Mutating an antibody Fv against a DUF1127 domain-containing protein

The starting design is an antibody Fv that sits across two loops of its target, a DUF1127 domain-containing protein. The structures and binding effects described here all come from prediction, not from experiment.

Target sequence: MKQDAENDDWRDDDPDLLENSGLSKLFVSRLRKAFFRRLSDFDGMSDADILREPGVSSRILKAIRAEQARRTDLEPRSSSPS

Starting design: VH: QVQLQQSDAELVKPGASVKISCKASGYTSTNSIMHWAKQKPEQGLEWIGYIDPLDGDTKYNEKFKGKATLTADKSSSTAYMQLNSLTSEDSAVYFCKRRATDHWGQGTTLTVSS VL: DIQMTQSPASLSVSVGETVTITCRASENDDLYLAWYQQKQGKSPQLLVYAASGLNDGVPSRFSGSGSGTQYSLKINSLQSEDFGSYYCQHYKYETLTFGGGTRLEIK

The predicted pose of the binder on its target:
């Protein structure tokens, strides 16, 4: 039985979840405490916007930007031959 | 750019209810929690609570439990605060704000007068 | 849970002077303290985050400092556009707490 509301927040295979990113577990834990859940949560946020958040260091910011850049080099899942 | 547009000023009678809106633009509204604050004329700011528009999770300042109800509509990128059983003590400017230190709405003035 | 005590409540000063506004937290804030400026009839605007981080576009005459329970906002060489109200804000936990505010008036 599938439960869409639970599965939307719980899906292990969603690549947008911070847990499924290249970020370390420590960085993910700190970002979760600042109410970030998905890499797309940072869309439209400047470096200063992110650094204002509790528990977010320059190292974490650099890791977020590196992961965003890595994702930009990839085609969407629906793209053929990649 | 990020913008939080609040509903217009309200003039209401004691005992009424009011619903103040805060429409988000310039970002995906489900990506950030929304705080609400109260500022009485010539006085400081009081935190009311927050809502996470992704899942509707809320947290309230104890002073505002039963007074304020926070909701959000993902499809319209709009957060709402309902204030019930209004008295003159509820006359204030109410702000929405994105996250702890981020953008503020322009404020909504509520006047409760008989 | 954290109480913020801001002082002074008001100041009357002249353009070109240097002012310091303080906030005391009832417990260790771990640098999660912000400063806002608010002009009459307007929304608060962020000046400083994380005790000492200057927000983009804020003039360098503003600076924040402090740690633990004591925090300060310093304004060097006041300009006419700096008059207004100032608030500190704690944001370490899931809640926000504001200081009582400081009204900065022209002498």
């Amino acid at each position: 039985m599938k439960q869409d509301a639970e599965n939307d927040d719980w899906r292990d295979d969603d690549p947008d979840l911070l847990e499924n990113s290249g970020l370390s577990k420590l960085f993910v834990s700190r970002l979760r405490k600042a109410f970030f859940r998905r890499l797309s949560d940072f869309d439209g946020m400047s470096d200063a916007d992110i650094l204002r958040e509790p528990g977010v260091s320059s190292r974490i910011l650099k890791a977020i930007r590196a992961e965003q850049a890595r994702r930009t080099d990839l085609e969407p899942r629906s793209s053929s031959p990649s | 750019q990020v913008q939080l547009q609040q509903s217009d000023a309200e003039l209401v009678k004691p005992g009424a209810s009011v619903k103040i809106s805060c429409k988000a633009s310039g970002y995906t509204s489900t990506n950030s929690i929304m705080h609400w604050a109260k500022q009485k004329p010539e006085q400081g700011l009081e935190w009311i609570g927050y809502i996470d528009p992704l899942d509707g999770d809320t947290k309230y300042n104890e002073k505002f439990k039963g007074k304020a109800t926070l909701t959000a509509d993902k499809s319209s990128s709009t957060a709402y605060m309902q204030l019930n059983s209004l008295t003159s003590e509820d006359s204030a400017v109410y702000f929405c704000k994105r996250r702890a230190t981020d953008h503020w709405g322009q404020g909504t003035t509520l006047t409760v007068s008989s | 849970d954290i109480q913020m005590t801001q002082s002074p409540a008001s100041l009357s000063v002249s353009v070109g002077e240097t002012v310091t506004i303080t906030c005391r937290a009832s417990e260790n804030d771990d640098l999660y303290l912000a400063w806002y400026q608010q002009k009459q009839g307007k929304s608060p605007q962020l000046l400083v985050y994380a005790a000492s981080g200057l927000n983009d576009g804020v003039p360098s005459r503003f600076s924040g400092s402090g740690s633990g329970t004591q925090y300060s906002l310093k304004i060097n060489s006041l300009q006419s556009e700096d008059f207004g109200s100032y608030y500190c804000q704690h944001y370490k936990y899931e809640t926000l707490t504001f200081g009582g505010g400081t009204r900065l008036e022209i002498k």

Residues are numbered sequentially along each chain, not by an antibody scheme. Heavy-chain Ile33 and Tyr50 and light-chain Glu94 surround target Phe35. Heavy-chain Asp52 and Arg99 form salt bridges with target Arg37 and Glu53, respectively, while the light chain mainly covers target Arg52, Pro54 and Gly55. This design is the first baseline, the best so far, on which each round is built and judged.

1. Three mutations open the series: heavy-chain arginine 99 to glycine, light-chain tyrosine 32 to lysine and light-chain tyrosine 49 to phenylalanine. Arg99 touches target Phe36, Met45 and Glu53, Tyr32 meets target Pro54 and Gly55, and Tyr49 lies against target Arg52. The variant is predicted to bind worse and has no reliable placement. Losing the arginine's reach and charge may contribute.

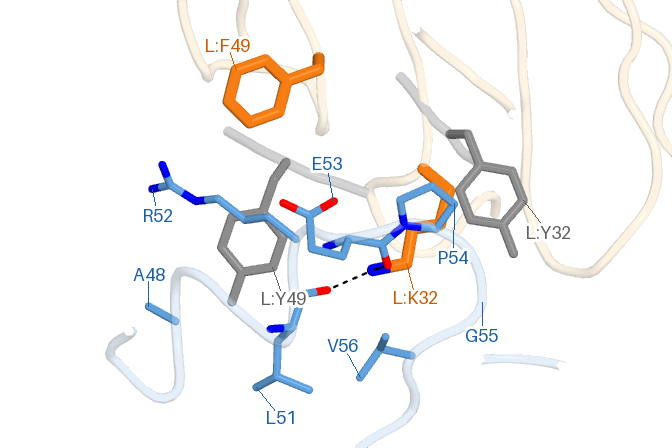
Light-chain Lys32 and Phe49 near target Arg52, Pro54 and Gly55, with old side chains gray, new ones orange and target residues blue. Here and below, any dashes link polar atoms that lie close in one sampled model; the description keeps to bonds found in a majority of the models.

2. Heavy-chain aspartate 52, the partner of target Arg37, is changed to tryptophan. The calculation disfavors this and finds no convincing arrangement. A bulky neutral ring cannot replace a salt bridge, which probably matters here.

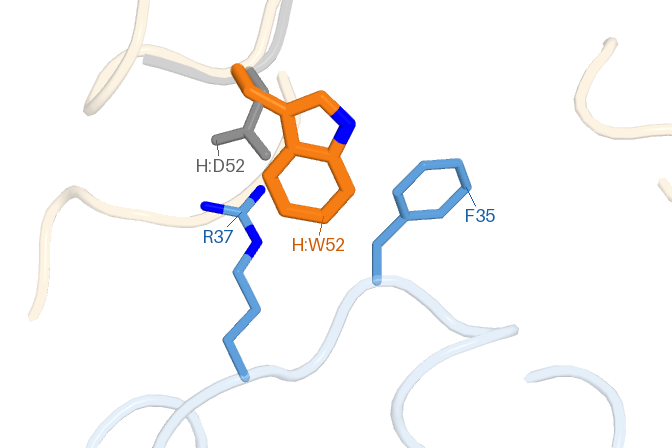
Heavy-chain Trp52, overlaid on the baseline pose, with target Phe35 and Arg37.

3. Heavy-chain isoleucine 33, which rests on target Phe35, becomes leucine. The mutation is expected to hurt, and the pose becomes uncertain. Since the two residues are isomers, shape may matter, particularly isoleucine's branch near the backbone.

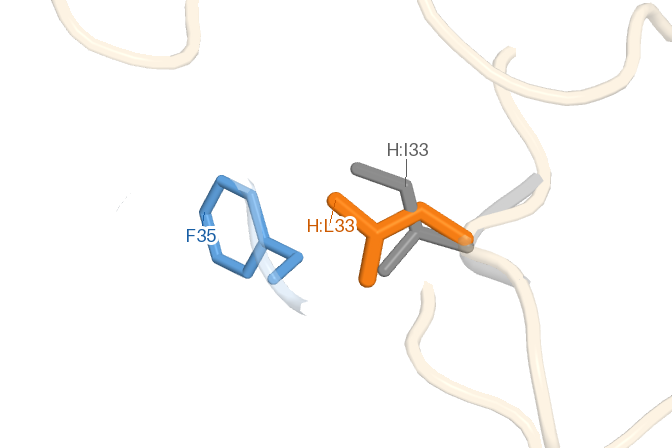
Heavy-chain Leu33, overlaid on the baseline pose, with target Phe35.

4. This round combines heavy-chain arginine 99 to asparagine, heavy-chain threonine 101 to leucine and light-chain asparagine 55 to aspartate. Arg99 pairs with target Glu53, while Thr101 packs against target Arg52 and Asn55 hydrogen-bonds to it. The set is computed to be unfavorable, with no settled pose. As in round 1, Arg99 is a suspect but is not tested alone.

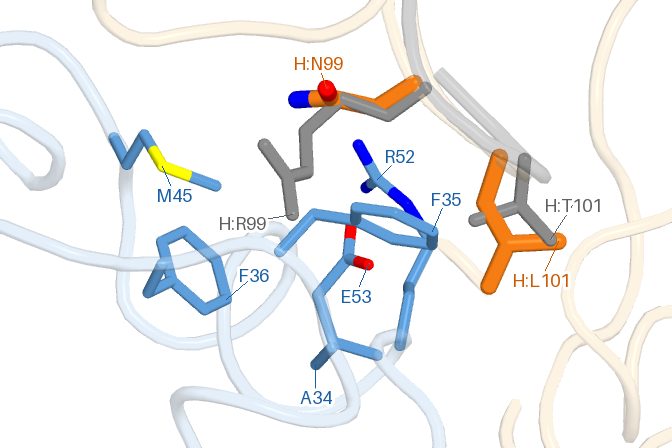
Heavy-chain Asn99 and Leu101, overlaid near target Phe36, Met45, Arg52 and Glu53.

5. Next come heavy-chain tyrosine 50 to valine, heavy-chain aspartate 55 to glycine and light-chain glutamate 94 to glutamine. Tyr50 and Glu94 flank target Phe35, and Asp55 lies near the like-charged target Asp9. The modelled interaction gets weaker, and no dependable complex emerges. Reduced cover for Phe35 may outweigh any relief from repulsion.

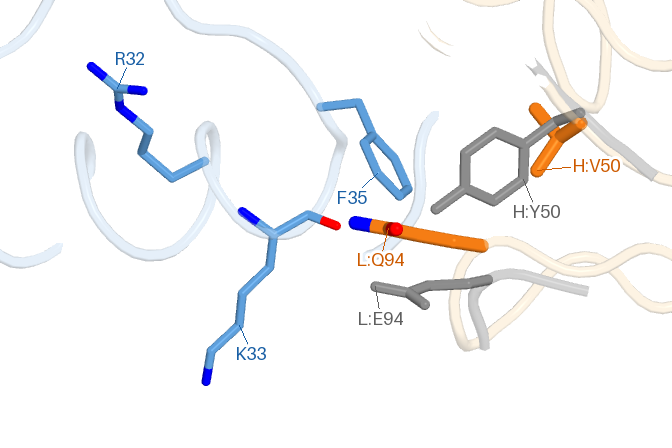
Light-chain Gln94 and heavy-chain Val50, overlaid near target Arg32, Lys33 and Phe35.

6. The mutations are heavy-chain asparagine 31 to valine, heavy-chain tyrosine 50 to phenylalanine and light-chain tyrosine 49 to glutamine. Asn31 hydrogen-bonds to the backbone of target Ser40, and the tyrosines touch target Phe35 and Arg52, respectively. Predicted binding is worse, with the placement unresolved. Valine lacks the hydrogen-bonding amide and glutamine the ring, and either loss could count.

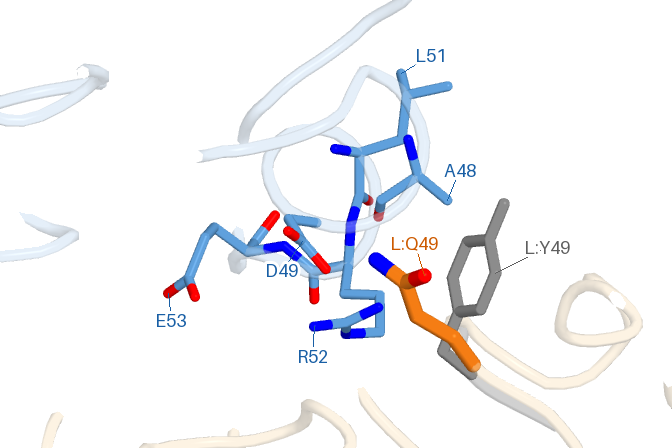
Light-chain Gln49, overlaid near target Leu51, Arg52 and Glu53.

7. Heavy-chain asparagine 31, which touches target Asp41 as well as Ser40, is changed to aspartate. This is disfavored by the calculation, which yields no trustworthy pose. Aspartate cannot donate the side-chain hydrogen bond and would probably repel Asp41.

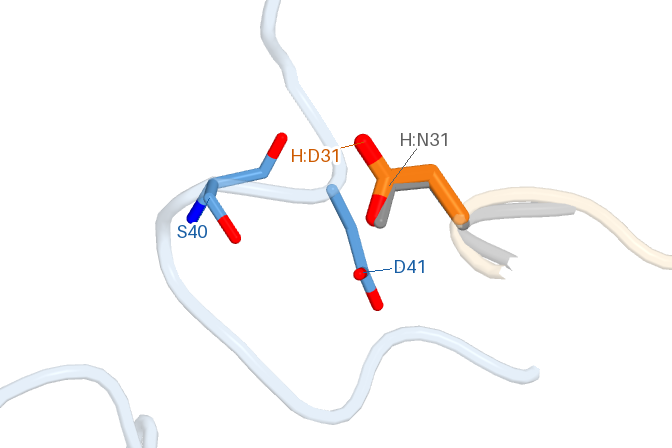
Heavy-chain Asp31, overlaid beside target Ser40 and Asp41.

8. This round takes heavy-chain isoleucine 33 to tryptophan, light-chain tyrosine 32 to valine and light-chain tyrosine 91 to arginine. Ile33 contacts target Phe35, both tyrosines lie against target Pro54, and Tyr91 hydrogen-bonds to the backbone of target Arg52. The combination is expected to hurt and cannot be placed reliably. Crowding at Phe35 or lost packing around Pro54 could be responsible. The starting design remains the baseline.

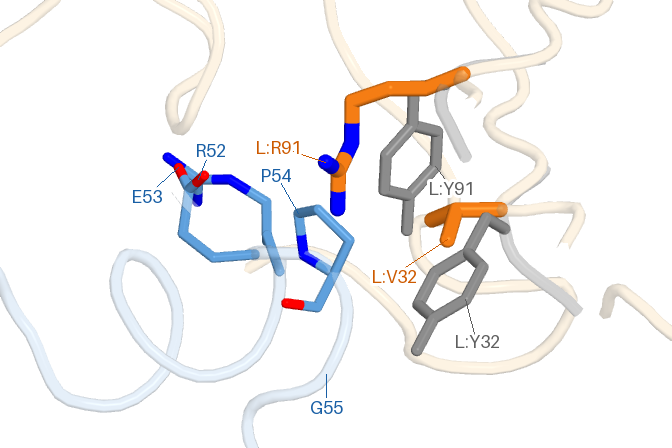
Light-chain Arg91 and Val32, overlaid near target Arg52, Pro54 and Gly55.

9. The next mutations are heavy-chain aspartate 102 to valine, light-chain aspartate 30 to lysine and light-chain glycine 53 to lysine. None of the old residues steadily touches the target. The variant is predicted to bind far better and becomes the baseline. Val102 only grazes target Arg52 and Glu53, and the lysines make no lasting contact, but the pose shifts. Heavy-chain Ser32 now hydrogen-bonds to target Asp41, heavy-chain Ile33 and Tyr50 reach target Arg37, and heavy-chain Arg99 loses its salt bridge. The added positive charge may suit nearby target acids, although the contacts do not single out a cause.

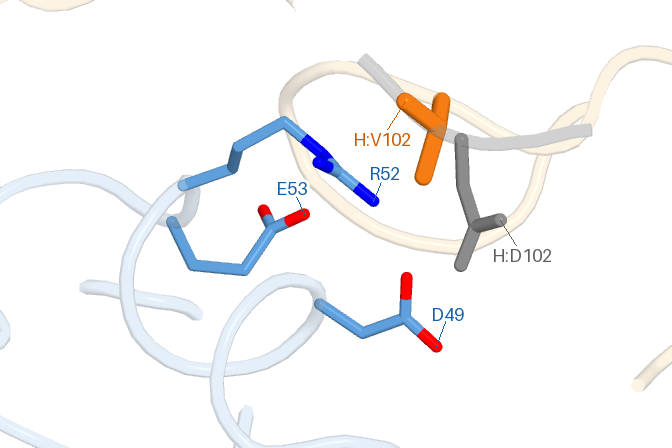
Heavy-chain Val102 with target Asp49, Arg52 and Glu53.

10. Heavy-chain arginine 99 to asparagine is now tried alone. In the shifted pose, Arg99 packs against target Phe36 and Glu53 and hydrogen-bonds to the backbone of target Asp41. The modelled interaction gets much weaker, with no well-defined pose. Asparagine is probably too short to span these residues.

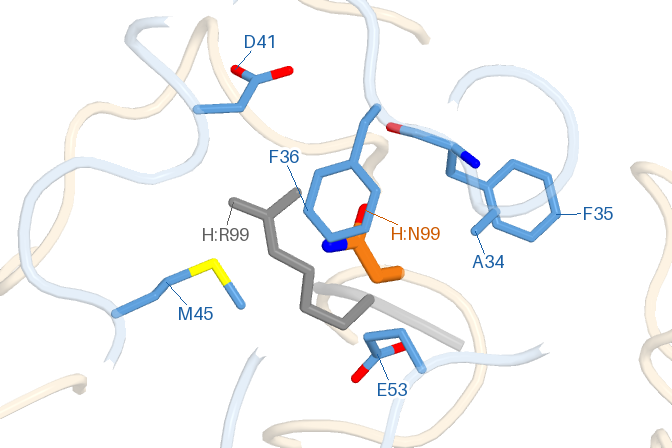
Heavy-chain Asn99, overlaid near target Phe36, Asp41, Met45 and Glu53.

11. Heavy-chain serine 32, hydrogen-bonded to target Asp41, becomes asparagine. This is computed to be strongly unfavorable. Asn32 scarcely reaches Asp41, suggesting that the bond depends on a small hydroxyl group in just the right place.

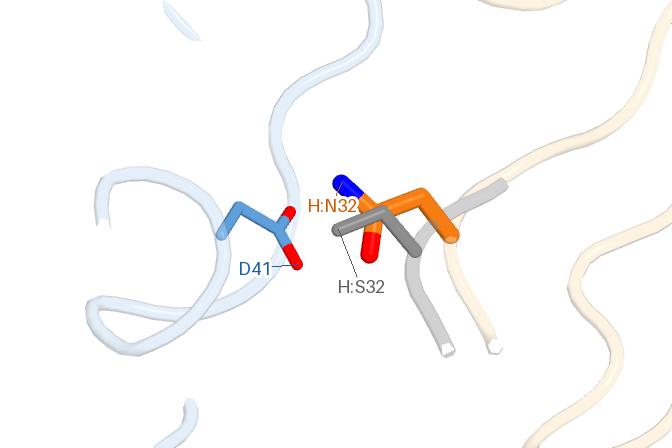
Heavy-chain Asn32 with target Asp41.

12. This round joins heavy-chain serine 29 to tyrosine, heavy-chain aspartate 52 to tryptophan and light-chain aspartate 56 to glutamate. Ser29 brushes target Ser40, Asp41 and Asp43, while Asp52 and Asp56 form salt bridges with target Arg38 and Arg52, respectively. The variant is predicted to bind far worse and lacks a credible pose. Trp52 again removes an arginine's partner, though the other mutations may share the cost.

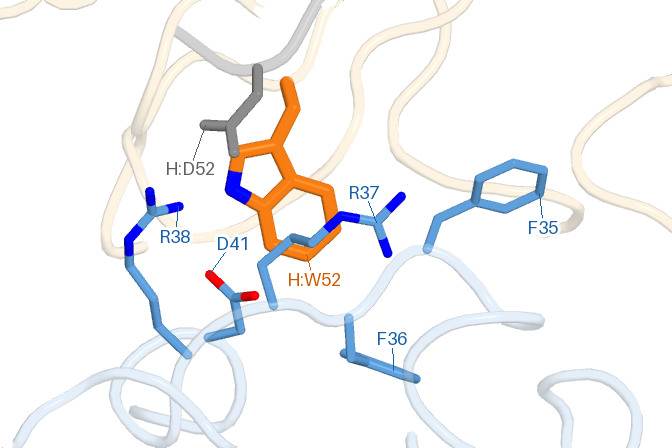
Heavy-chain Trp52, overlaid near target Phe35, Arg37 and Arg38.

13. Light-chain tyrosine 32, which lies against target Pro54 and Gly55, is changed to glutamate. The calculation favors this, and it is carried into the baseline. Glu32 keeps the Pro54 contact and hydrogen-bonds to the Gly55 backbone, as the tyrosine did before the pose shifted. A flexible carboxylate may be better placed to accept that bond.

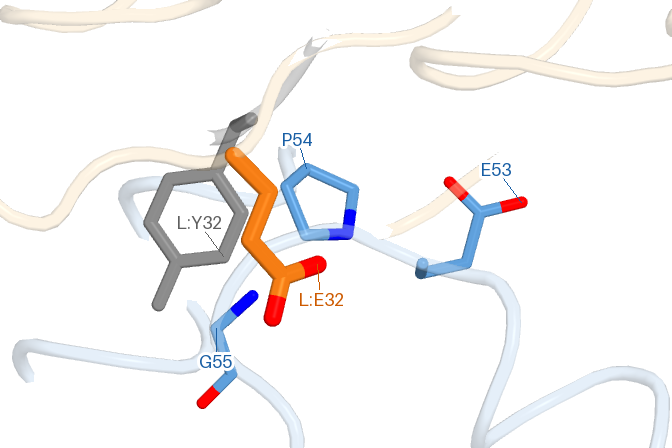
Light-chain Glu32 with target Glu53, Pro54 and Gly55.

14. Three heavy-chain mutations follow: isoleucine 33 to valine, leucine 54 to glycine and threonine 101 to leucine. Ile33 touches target Phe35 and Arg37, Leu54 touches target Arg38, and Thr101 hydrogen-bonds to target Glu53. Together they are expected to hurt. Val33 keeps its contacts, but Gly54 only skims target Trp10 and Arg38. Leu101 packs along target Arg52 to Pro54 without hydrogen bonding, and heavy-chain Ala100 loses its backbone bond to Glu53. The new packing apparently does not repay these losses.

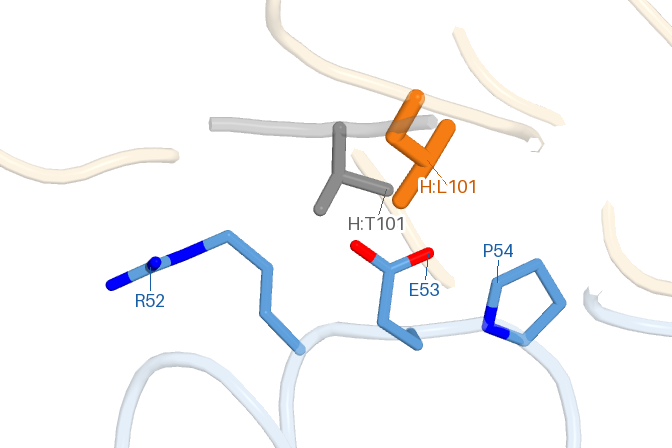
Heavy-chain Leu101 with target Arg52, Glu53 and Pro54.

15. The mutations here are heavy-chain isoleucine 33 to asparagine, heavy-chain leucine 54 to alanine and light-chain tyrosine 49 to phenylalanine. The old residues pack against target Phe35 and Arg37, Arg38, and Arg52, respectively. The set is heavily disfavored by the calculation, leaving the pose in doubt. A polar amide beside Phe35 and less cover for Arg38 are plausible causes.

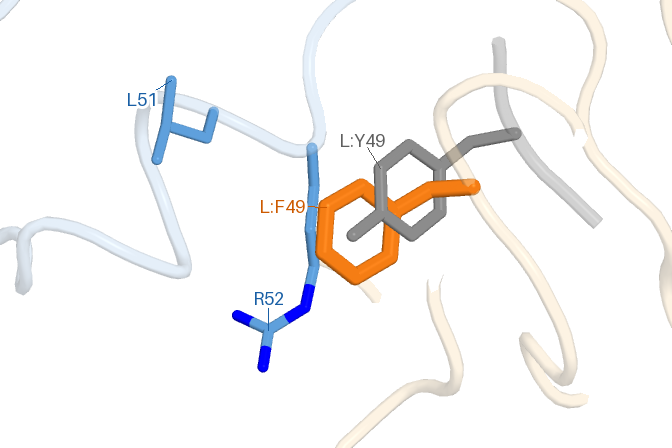
Light-chain Phe49 with target Leu51 and Arg52.

16. This round combines heavy-chain tyrosine 27 to phenylalanine, heavy-chain tyrosine 50 to phenylalanine and light-chain leucine 96 to methionine. Tyr27 grazes target Gly44, Tyr50 and Leu96 touch target Phe35, and Tyr50 hydrogen-bonds to target Arg37. Predicted binding is essentially unchanged, so the baseline stays. Phe50 and Met96 still pack against Phe35, while Phe27 makes no steady contact. The Arg37 hydrogen bond disappears, suggesting that the ring at position 50 matters more than its hydroxyl.

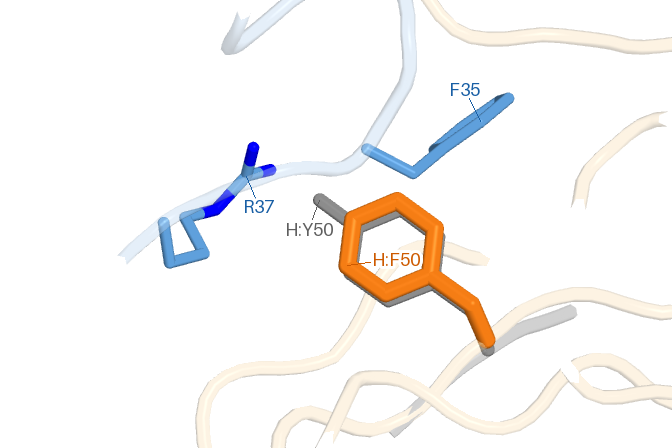
Heavy-chain Phe50 with target Phe35 and Arg37.

The best design is that of round 13, carrying heavy-chain Val102 and light-chain Lys30, Glu32 and Lys53. It is predicted to bind far better than the start, with moderate confidence in the interface.

Final design: VH: QVQLQQSDAELVKPGASVKISCKASGYTSTNSIMHWAKQKPEQGLEWIGYIDPLDGDTKYNEKFKGKATLTADKSSSTAYMQLNSLTSEDSAVYFCKRRATVHWGQGTTLTVSS VL: DIQMTQSPASLSVSVGETVTITCRASENDKLELAWYQQKQGKSPQLLVYAASKLNDGVPSRFSGSGSGTQYSLKINSLQSEDFGSYYCQHYKYETLTFGGGTRLEIK

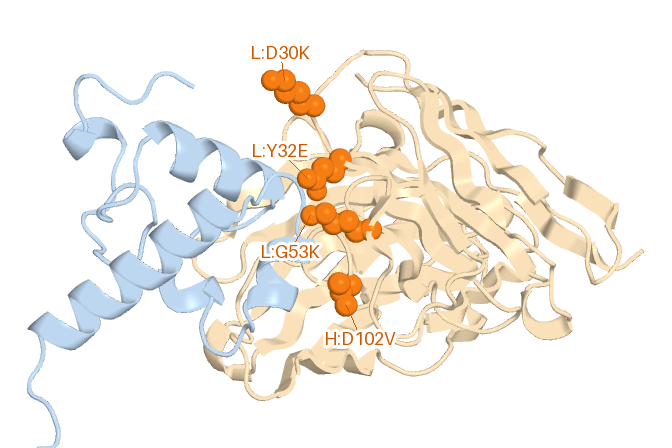
The final complex, with the target pale blue, the Fv pale orange and the mutated side chains as orange spheres.

The predictions favor a nonpolar surround for target Phe35, made from heavy-chain Ile33, a ring at heavy-chain position 50 and an aliphatic residue at light-chain position 96. In the final model, the target's arginines meet acids: heavy-chain Asp52 and Asp55 at Arg38, light-chain Glu94 at Arg32 and Arg37, and light-chain Asp56 at Arg52. Target Asp41 suits the small heavy-chain Ser32 and the long heavy-chain Arg99, target Glu53 takes a hydrogen bond from heavy-chain Thr101, and the target Gly55 backbone suits light-chain Glu32. The round 9 mutations are favored as a set. The calculations argue against shortening heavy-chain Arg99, enlarging heavy-chain Ser32, reshaping heavy-chain Ile33 to leucine, or putting tryptophan at heavy-chain position 52 or an acid at heavy-chain position 31.